# Shaping a nanobody to an acyl carrier protein

The surface this nanobody covers is a patch of helices and adjoining loops on an acyl carrier protein from Nocardioides, where aromatic and aliphatic side chains sit among polar ones. Every structure here is computed and every binding outcome is inferred from those structures, with nothing measured.

Target sequence: MTENGRERIERILVQEWSELLPEATVEPSSNIFALGAHSLMIGRIASRCRARHGIDLEFAAFFELPVIRDLARSAAERAAAS

Starting nanobody: EVQLVESGGGVVQPGGSLRLSCAASGSISSNNVTAWYRQAPGKQRELVALIFDENLIWSADSVKGRFTISRVNAKDTVYLQMNSLRPEDTALYYCYMKDIRPGSVDKYWGQGTLVTVSS

The two are predicted to dock like this:
């Protein structure tokens, strides 16, 4: 469950960031600030994750865990603990 | 090693203003996010506002429009301007800094400065 959930959230984040940054190569190892993310994009990603995929991500989490894989792992662990 | 020292806390009436300052012992670089957290008695510490650069500024909905975070890199200082203060803003306010480079684990907390809003 947790490993499957982590992989799902990771793919979703890569997909959603790729849509907002079409000229960037987005991978699970990507740091979103190195890709040029700004606060409006982060807000959109958080909103889309909730609306499209049922994933709740706080704005602060993106700054605490800027690498997509790390954020996905943390989000999966939080969901499993609840 | 970076040390963060907050100042500017105090007692103020509802509707009043305070300006918090956070002095860093080292240079605040483009790789650091800086933020203010607060903790009210019996509650969890919560993020109030953060700044990475002029295009990456965020504040919590509970303080939006009332609190403004800013940073002056030449002074290695982060500020929180707090206007229209309410009793629910009473808390210990902490300065926070985190290096966001891949692989970095560096993060720093200040000791906190107390803000009390009471009539």
């Amino acid at each position: 469950m947790t490993e499957n959930g982590r992989e799902r959230i990771e793919r979703i984040l890569v997909q959603e960031w790729s849509e907002l940054l079409p000229e960037a190569t987005v991978e699970p190892s990507s740091n979103i600030f190195a890709l040029g993310a700004h606060s409006l994009m982060i807000g959109r990603i958080a909103s889309r994750c909730r609306a499209r995929h049922g994933i709740d991500l706080e704005f602060a989490a993106f700054f605490e865990l800027p690498v997509i894989r790390d954020l996905a792992r943390s989000a999966a662990e939080r969901a499993a603990a609840s | 090693e970076v040390q963060l020292v907050e100042s500017g806390g105090g007692v103020v009436q509802p509707g009043g203003s305070l300006r918090l300052s956070c002095a860093a012992s080292g240079s605040i670089s483009s790789n650091n996010v800086t933020a203010w957290y607060r903790q009210a008695p019996g509650k969890q510490r919560e993020l109030v506002a953060l700044i990475f650069d002029e295009n990456l500024i965020w504040s919590a909905d509970s303080v939006k429009g009332r609190f403004t975070i800013s940073r002056v890199n030449a002074k290695d200082t982060v500020y929180l301007q707090m206007n229209s203060l309410r009793p629910e803003d009473t808390a210990l306010y902490y300065c926070y800094m985190k290096d966001i480079r891949p692989g970095s684990v560096d993060k720093y907390w200040g000791q906190g400065t107390l803000v009390t809003v009471s009539s």

Numbering runs sequentially along each chain and follows no antibody scheme. All replacements are in the nanobody, and each mutant is built on and compared with the current lead, initially the starting design.

## 1. Position 50

The first replacement is L to N at position 50, in CDR2. The starting design has no reliable pose, so L50 has no contacts we can assign.

Binding to the target is predicted to be impaired. The pose stays uncertain, leaving no contacts to explain why a polar amide does worse than leucine.

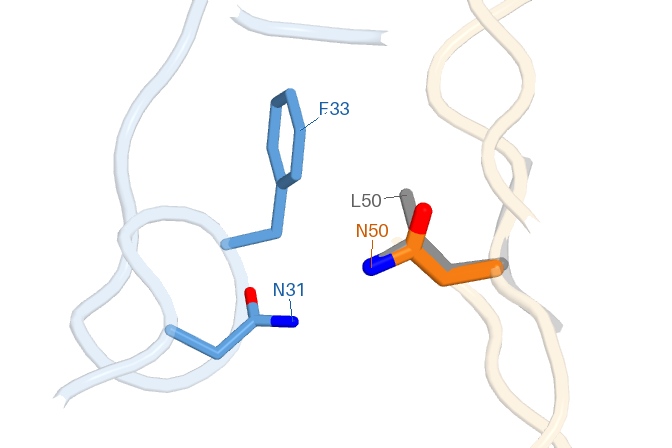
L to N at position 50 near target N31 and F33, with the old side chain gray, the new one orange and target residues blue. In every panel, a dashed line is a polar contact in that particular model; a bond that most other predictions lack is treated as absent in the text.

## 2. Position 98

This mutant changes K to A at position 98, in CDR3. Without a settled pose, the lysine's partners are unknown.

The model suggests that affinity is lower than before. Alanine removes both a positive charge and a long hydrocarbon stem, but the mutant has no dependable pose to show which matters.

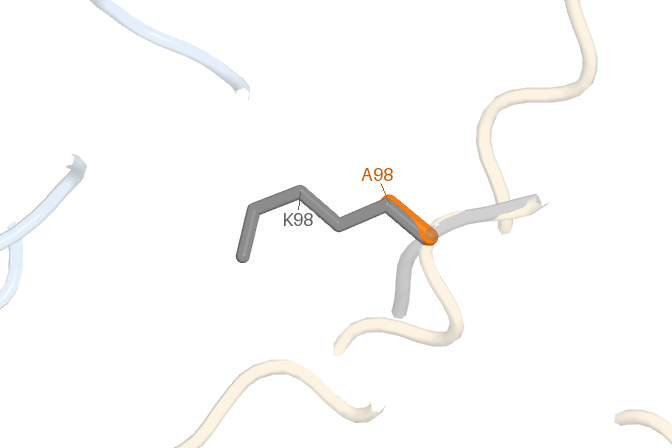
K to A at position 98, with no target residue close enough to draw.

## 3. Position 102

Next is P to R at position 102, also in CDR3, where the proline has no assignable contacts.

Predicted affinity shows a large improvement, and this mutant becomes the current lead. A credible pose appears, yet R102 only grazes target N31, too little to explain the gain. Proline restricts the backbone, so removing it may let CDR3 take a more suitable shape.

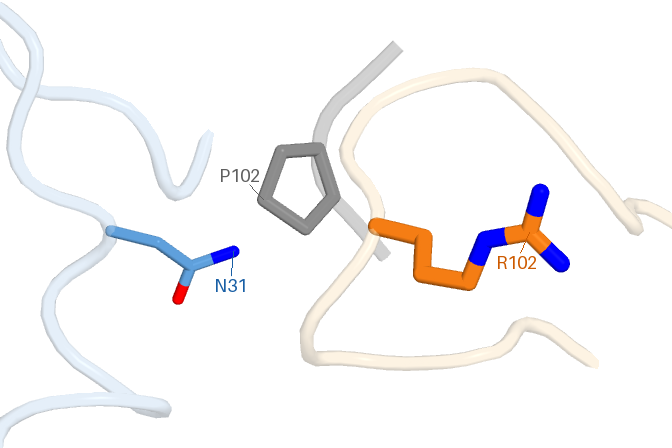
P to R at position 102, beside target N31.

## 4. Position 56

The replacement is L to N at position 56, in CDR2. In the current lead, L56 rests against target F33.

This mutant's computed affinity decreases. N56 lies against target H38 and hydrogen-bonds to the backbone of target S39, but nanobody A35, Y37 and L47 all lose contact with target F63. The new hydrogen bond apparently does not pay for the hydrophobic packing lost elsewhere.

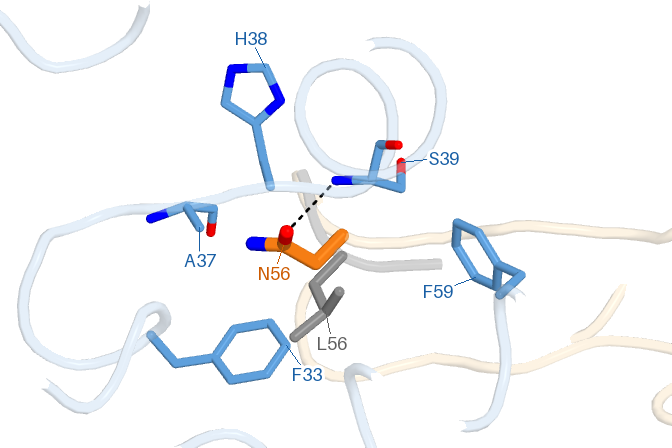
L to N at position 56, with target F33, A37, H38, S39 and F59.

## 5. Position 56

Here we have L to K at position 56, again replacing the leucine that touches target F33.

The mutant is expected to stick far worse than the current lead, and its pose becomes unreliable. With the rest of CDR2 as it stands, a charged, flexible side chain seems a poor substitute for leucine against that ring.

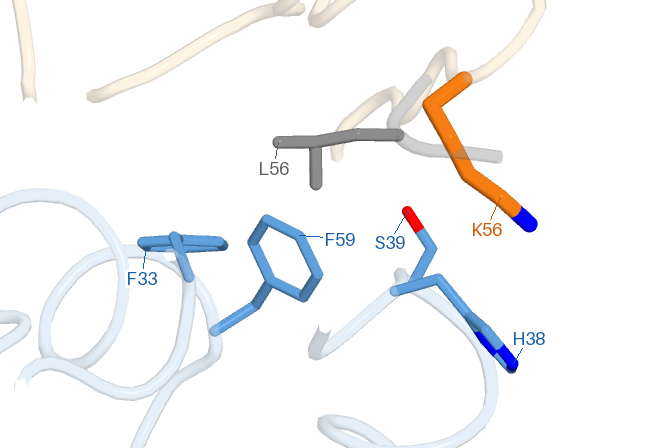
L to K at position 56, with target F33, H38, S39 and F59.

## 6. Position 33

This replacement is V to D at position 33, in CDR1. Nanobody V33 sits against target F63.

Predicted binding is severely impaired, and no trustworthy pose remains. Aspartate is close to valine in size, so the likely trouble is the cost of stripping water from a carboxylate to put it against a nonpolar ring.

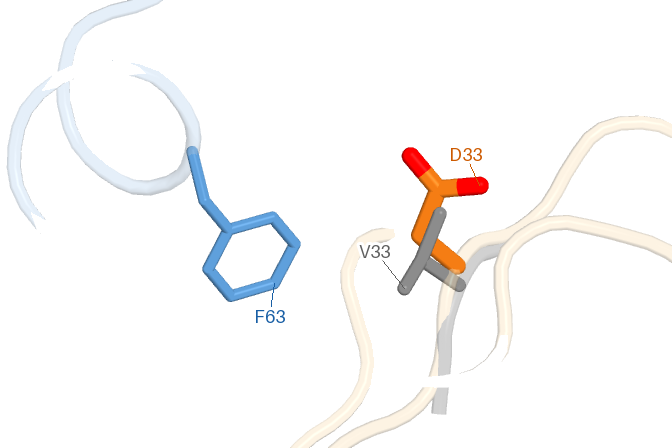
V to D at position 33, beside target F63.

## 7. Position 58

The mutant carries W to G at position 58, in CDR2, where the tryptophan lies against target F59.

The model puts affinity much lower than before and cannot place the nanobody with confidence. Glycine removes the entire indole and loosens the backbone, so F59 probably loses a broad packing surface.

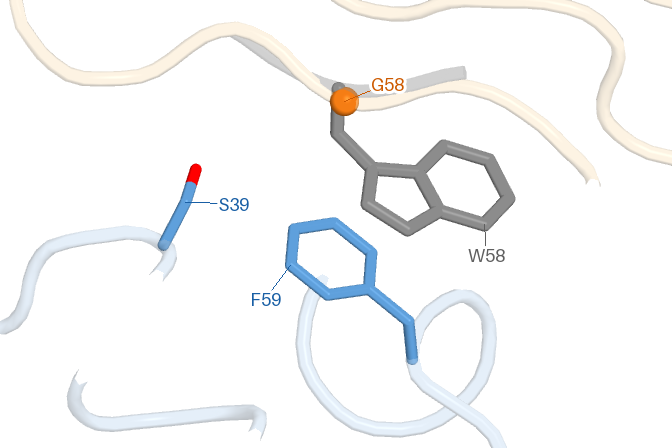
W to G at position 58, with target S39 and F59.

## 8. Positions 50 and 56

Two CDR2 replacements come together: L to V at position 50 and L to K at position 56. L50 contacts target F59 and F63, while L56 contacts target F33.

The prediction is an improvement over the current lead, so both are carried forward. V50 keeps both aromatic partners, and K56 lies along target H38. Nanobody F52 gains contacts with target F33 and S39, and framework L47 reaches target F59. In exchange, nanobody N55 loses its contact with H38 and its backbone hydrogen bond to S39, and the backbone of nanobody R101 loses its hydrogen bond to target N31.

The same lysine fared badly alone, so its effect depends on position 50. Perhaps the smaller valine lets CDR2 reseat, with F52 taking over at target F33. Valine is not tested alone, so we cannot divide up the gain.

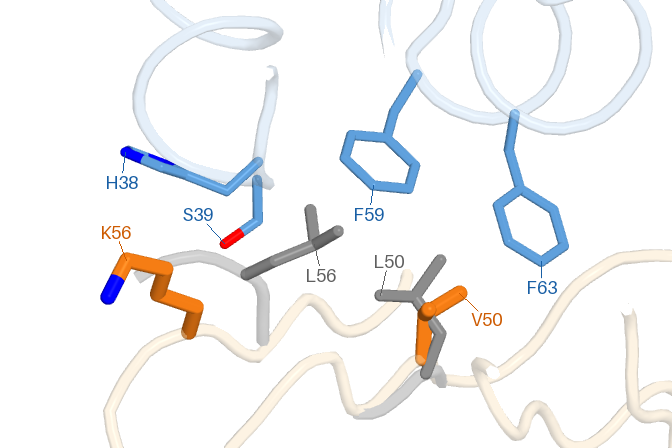
L to V at position 50 and L to K at position 56, with target H38, S39, F59 and F63.

## 9. Positions 52 and 100

This mutant pairs F to L at position 52, in CDR2, with I to M at position 100, in CDR3. F52 touches target F33, H38, S39 and F59, and I100 also touches F33.

Computed affinity decreases sharply, and the pose is no longer dependable. Disturbing two partners of F33 at once may be the cause, but this mutant cannot separate their effects.

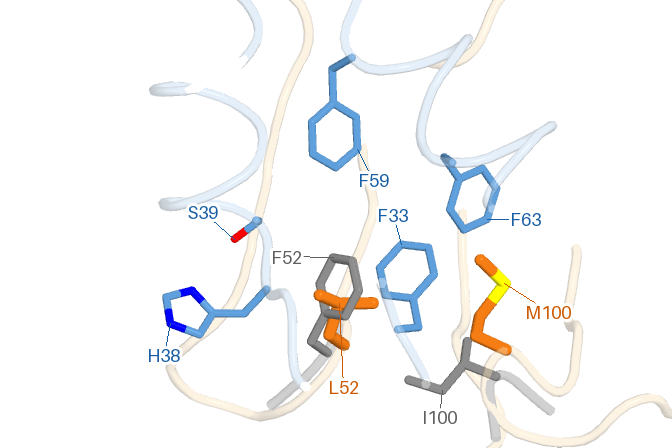
F to L at position 52 and I to M at position 100, with target F33, H38, S39, F59 and F63.

## 10. Position 52

Now F to L at position 52 is made alone, replacing the ring that spans target F33, H38, S39 and F59.

The mutant is predicted to stick worse than the current lead. L52 keeps F33 and H38 but no longer reaches S39 or F59. Nanobody I100 gains target F63, while framework Y37 loses target E64. Leucine seems too small to bridge the site. The drop is milder than with the pair, suggesting that methionine at 100 adds harm, at least alongside L52.

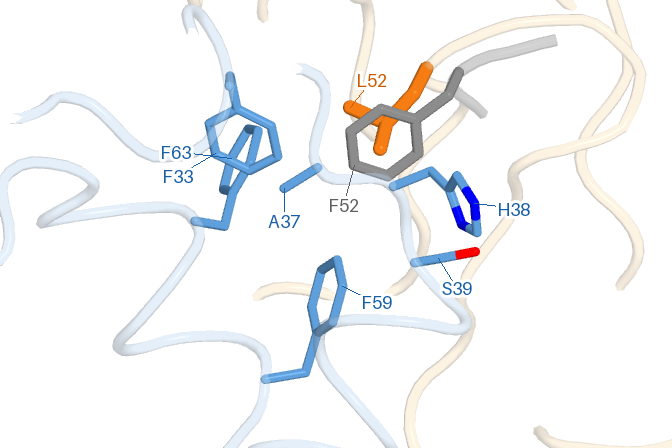
F to L at position 52, with target F33, A37, H38, S39, F59 and F63.

## 11. Positions 52 and 102

The replacements are F to S at position 52 and R to Q at position 102. F52 bridges target F33, H38, S39 and F59, whereas R102 just brushes target N31.

Binding is modelled as greatly impaired, with no reliable pose. Losing the ring is the natural suspect, since even leucine falls short there, but neither replacement is isolated.

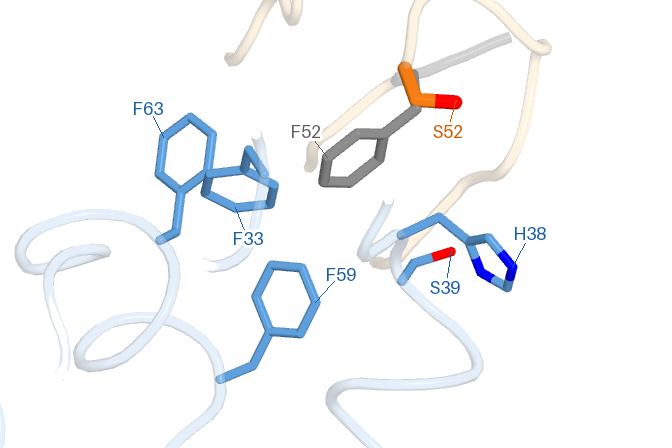
F to S at position 52, with target F33, H38, S39, F59 and F63.

## 12. Positions 50 and 52

This mutant combines V to A at position 50 with F to Y at position 52. V50 touches target F59 and F63, and F52 reaches from target F33, H38 and S39 across to F59.

The model suggests far lower affinity than before and offers no convincing pose. Alanine could leave a gap, and tyrosine could force a hydroxyl into a tight space. Either or both may be responsible.

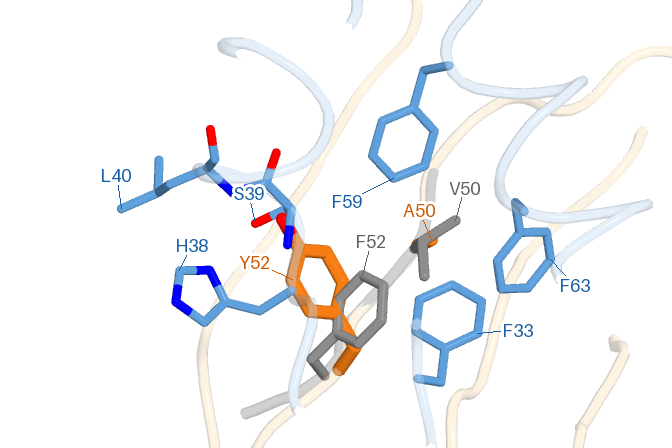
V to A at position 50 and F to Y at position 52, with target F33, H38, S39, L40, F59 and F63.

## 13. Position 102

The replacement is R to Y at position 102, where arginine makes only glancing contact with target N31.

Predicted affinity shows no real departure from the current lead, so arginine stays. Y102 rests on target A34. Two such different residues doing equally well fits the idea that the earlier gain comes from removing proline.

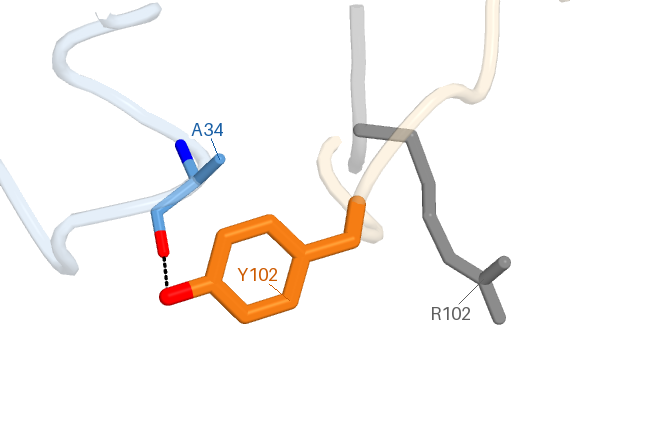
R to Y at position 102, beside target A34.

## 14. Position 99

Here the mutant has D to L at position 99, in CDR3. D99 makes no consistent contact with the target.

Its computed affinity increases greatly, and it becomes the current lead. L99 has no consistent contact either, though nanobody V105 now meets target A34. The effect is presumably indirect, through the shape of CDR3 or the loss of a negative charge, and the contacts do not settle which.

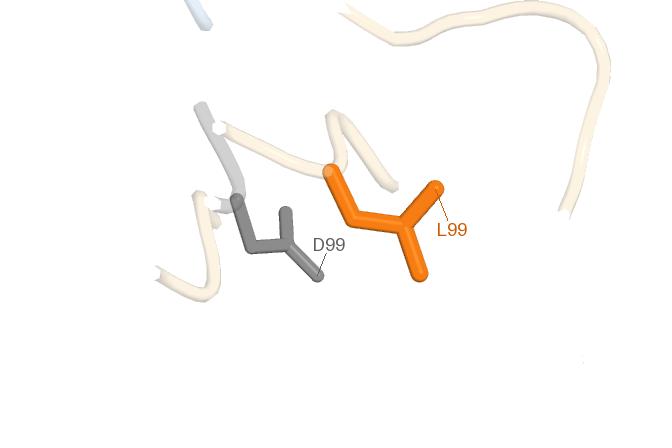
D to L at position 99, with no target residue close enough to draw.

## 15. Position 33

This replacement is V to Y at position 33, where the nanobody's valine lies against target F63.

The mutant is expected to stick much worse than the current lead. Y33 contacts target F33 instead, and three other contacts disappear: nanobody Y37 with target E64, V50 with target F59, and K98 with target F33. The bulky ring probably wedges the surfaces apart. Taken with the aspartate result, this points to a small nonpolar site.

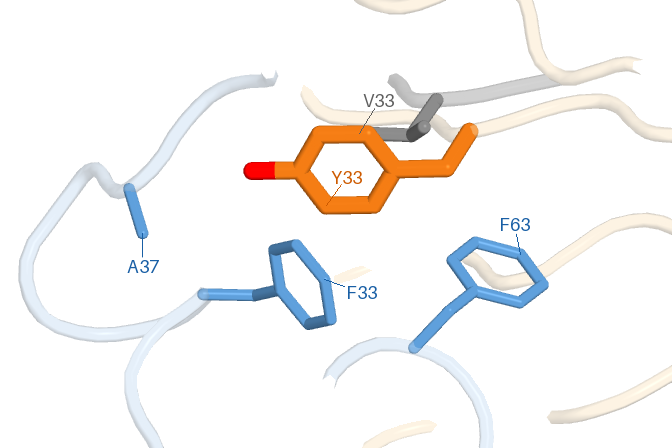
V to Y at position 33, with target F33, A37 and F63.

## 16. Position 50

The replacement is V to F at position 50, where valine contacts target F59 and F63.

Predicted binding is heavily impaired, and the pose becomes uncertain. There is probably no room for another ring here. Asparagine also does poorly at this position, so both size and polarity appear to matter.

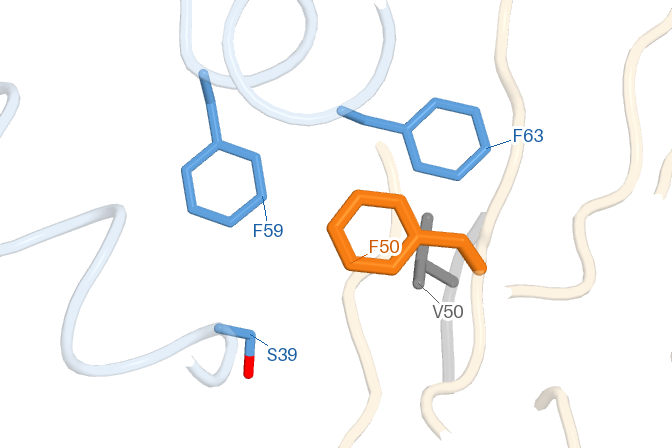
V to F at position 50, with target S39, F59 and F63.

## The resulting design

The best design is mutant 14, carrying L to V at position 50, L to K at position 56, D to L at position 99 and P to R at position 102. It has a confidently modelled interface and is predicted to bind far better than the start.

Final nanobody: EVQLVESGGGVVQPGGSLRLSCAASGSISSNNVTAWYRQAPGKQRELVAVIFDENKIWSADSVKGRFTISRVNAKDTVYLQMNSLRPEDTALYYCYMKLIRRGSVDKYWGQGTLVTVSS

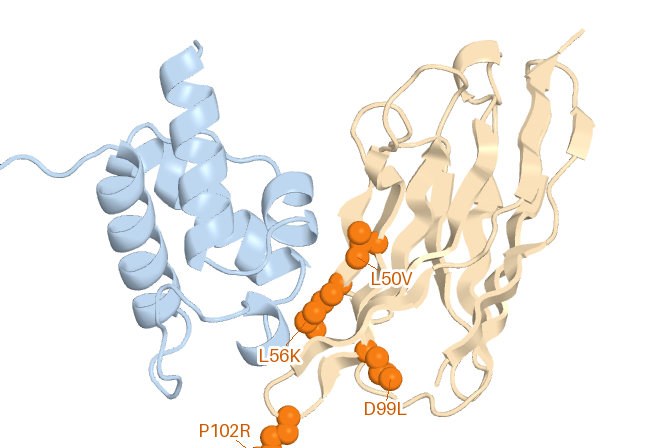
The whole final complex, with the target pale blue, the nanobody pale orange and side chains that differ from the start as orange spheres.

## What this target wants

The predictions favor close packing around three target phenylalanines on helices. F63 is surrounded by nanobody V33, A35, Y37, L47, V50, Y96 and K98. F59 meets nanobody L47, V50, F52 and W58, and F33 meets F52, K98 and I100.

They favor compact aliphatic side chains at nanobody positions 33 and 50, phenylalanine at 52 and tryptophan at 58. Lysine suits 98, where it lies against target F33 and F63 and hydrogen-bonds to the F63 backbone. Nanobody Y37 adds a hydrogen bond to target E64, and the I57 backbone adds one to target S39, though neither is tested by replacement. K56 lies against target H38 and L40, but is favored only together with V50. In CDR3, the models prefer leucine to aspartate at 99 and accept arginine or tyrosine at 102.

The predictions argue against polar or bulky residues at 33 and 50, smaller side chains at 52, 58 and 98, and proline at 102. They also warn against trading packing around target F63 for a single new hydrogen bond.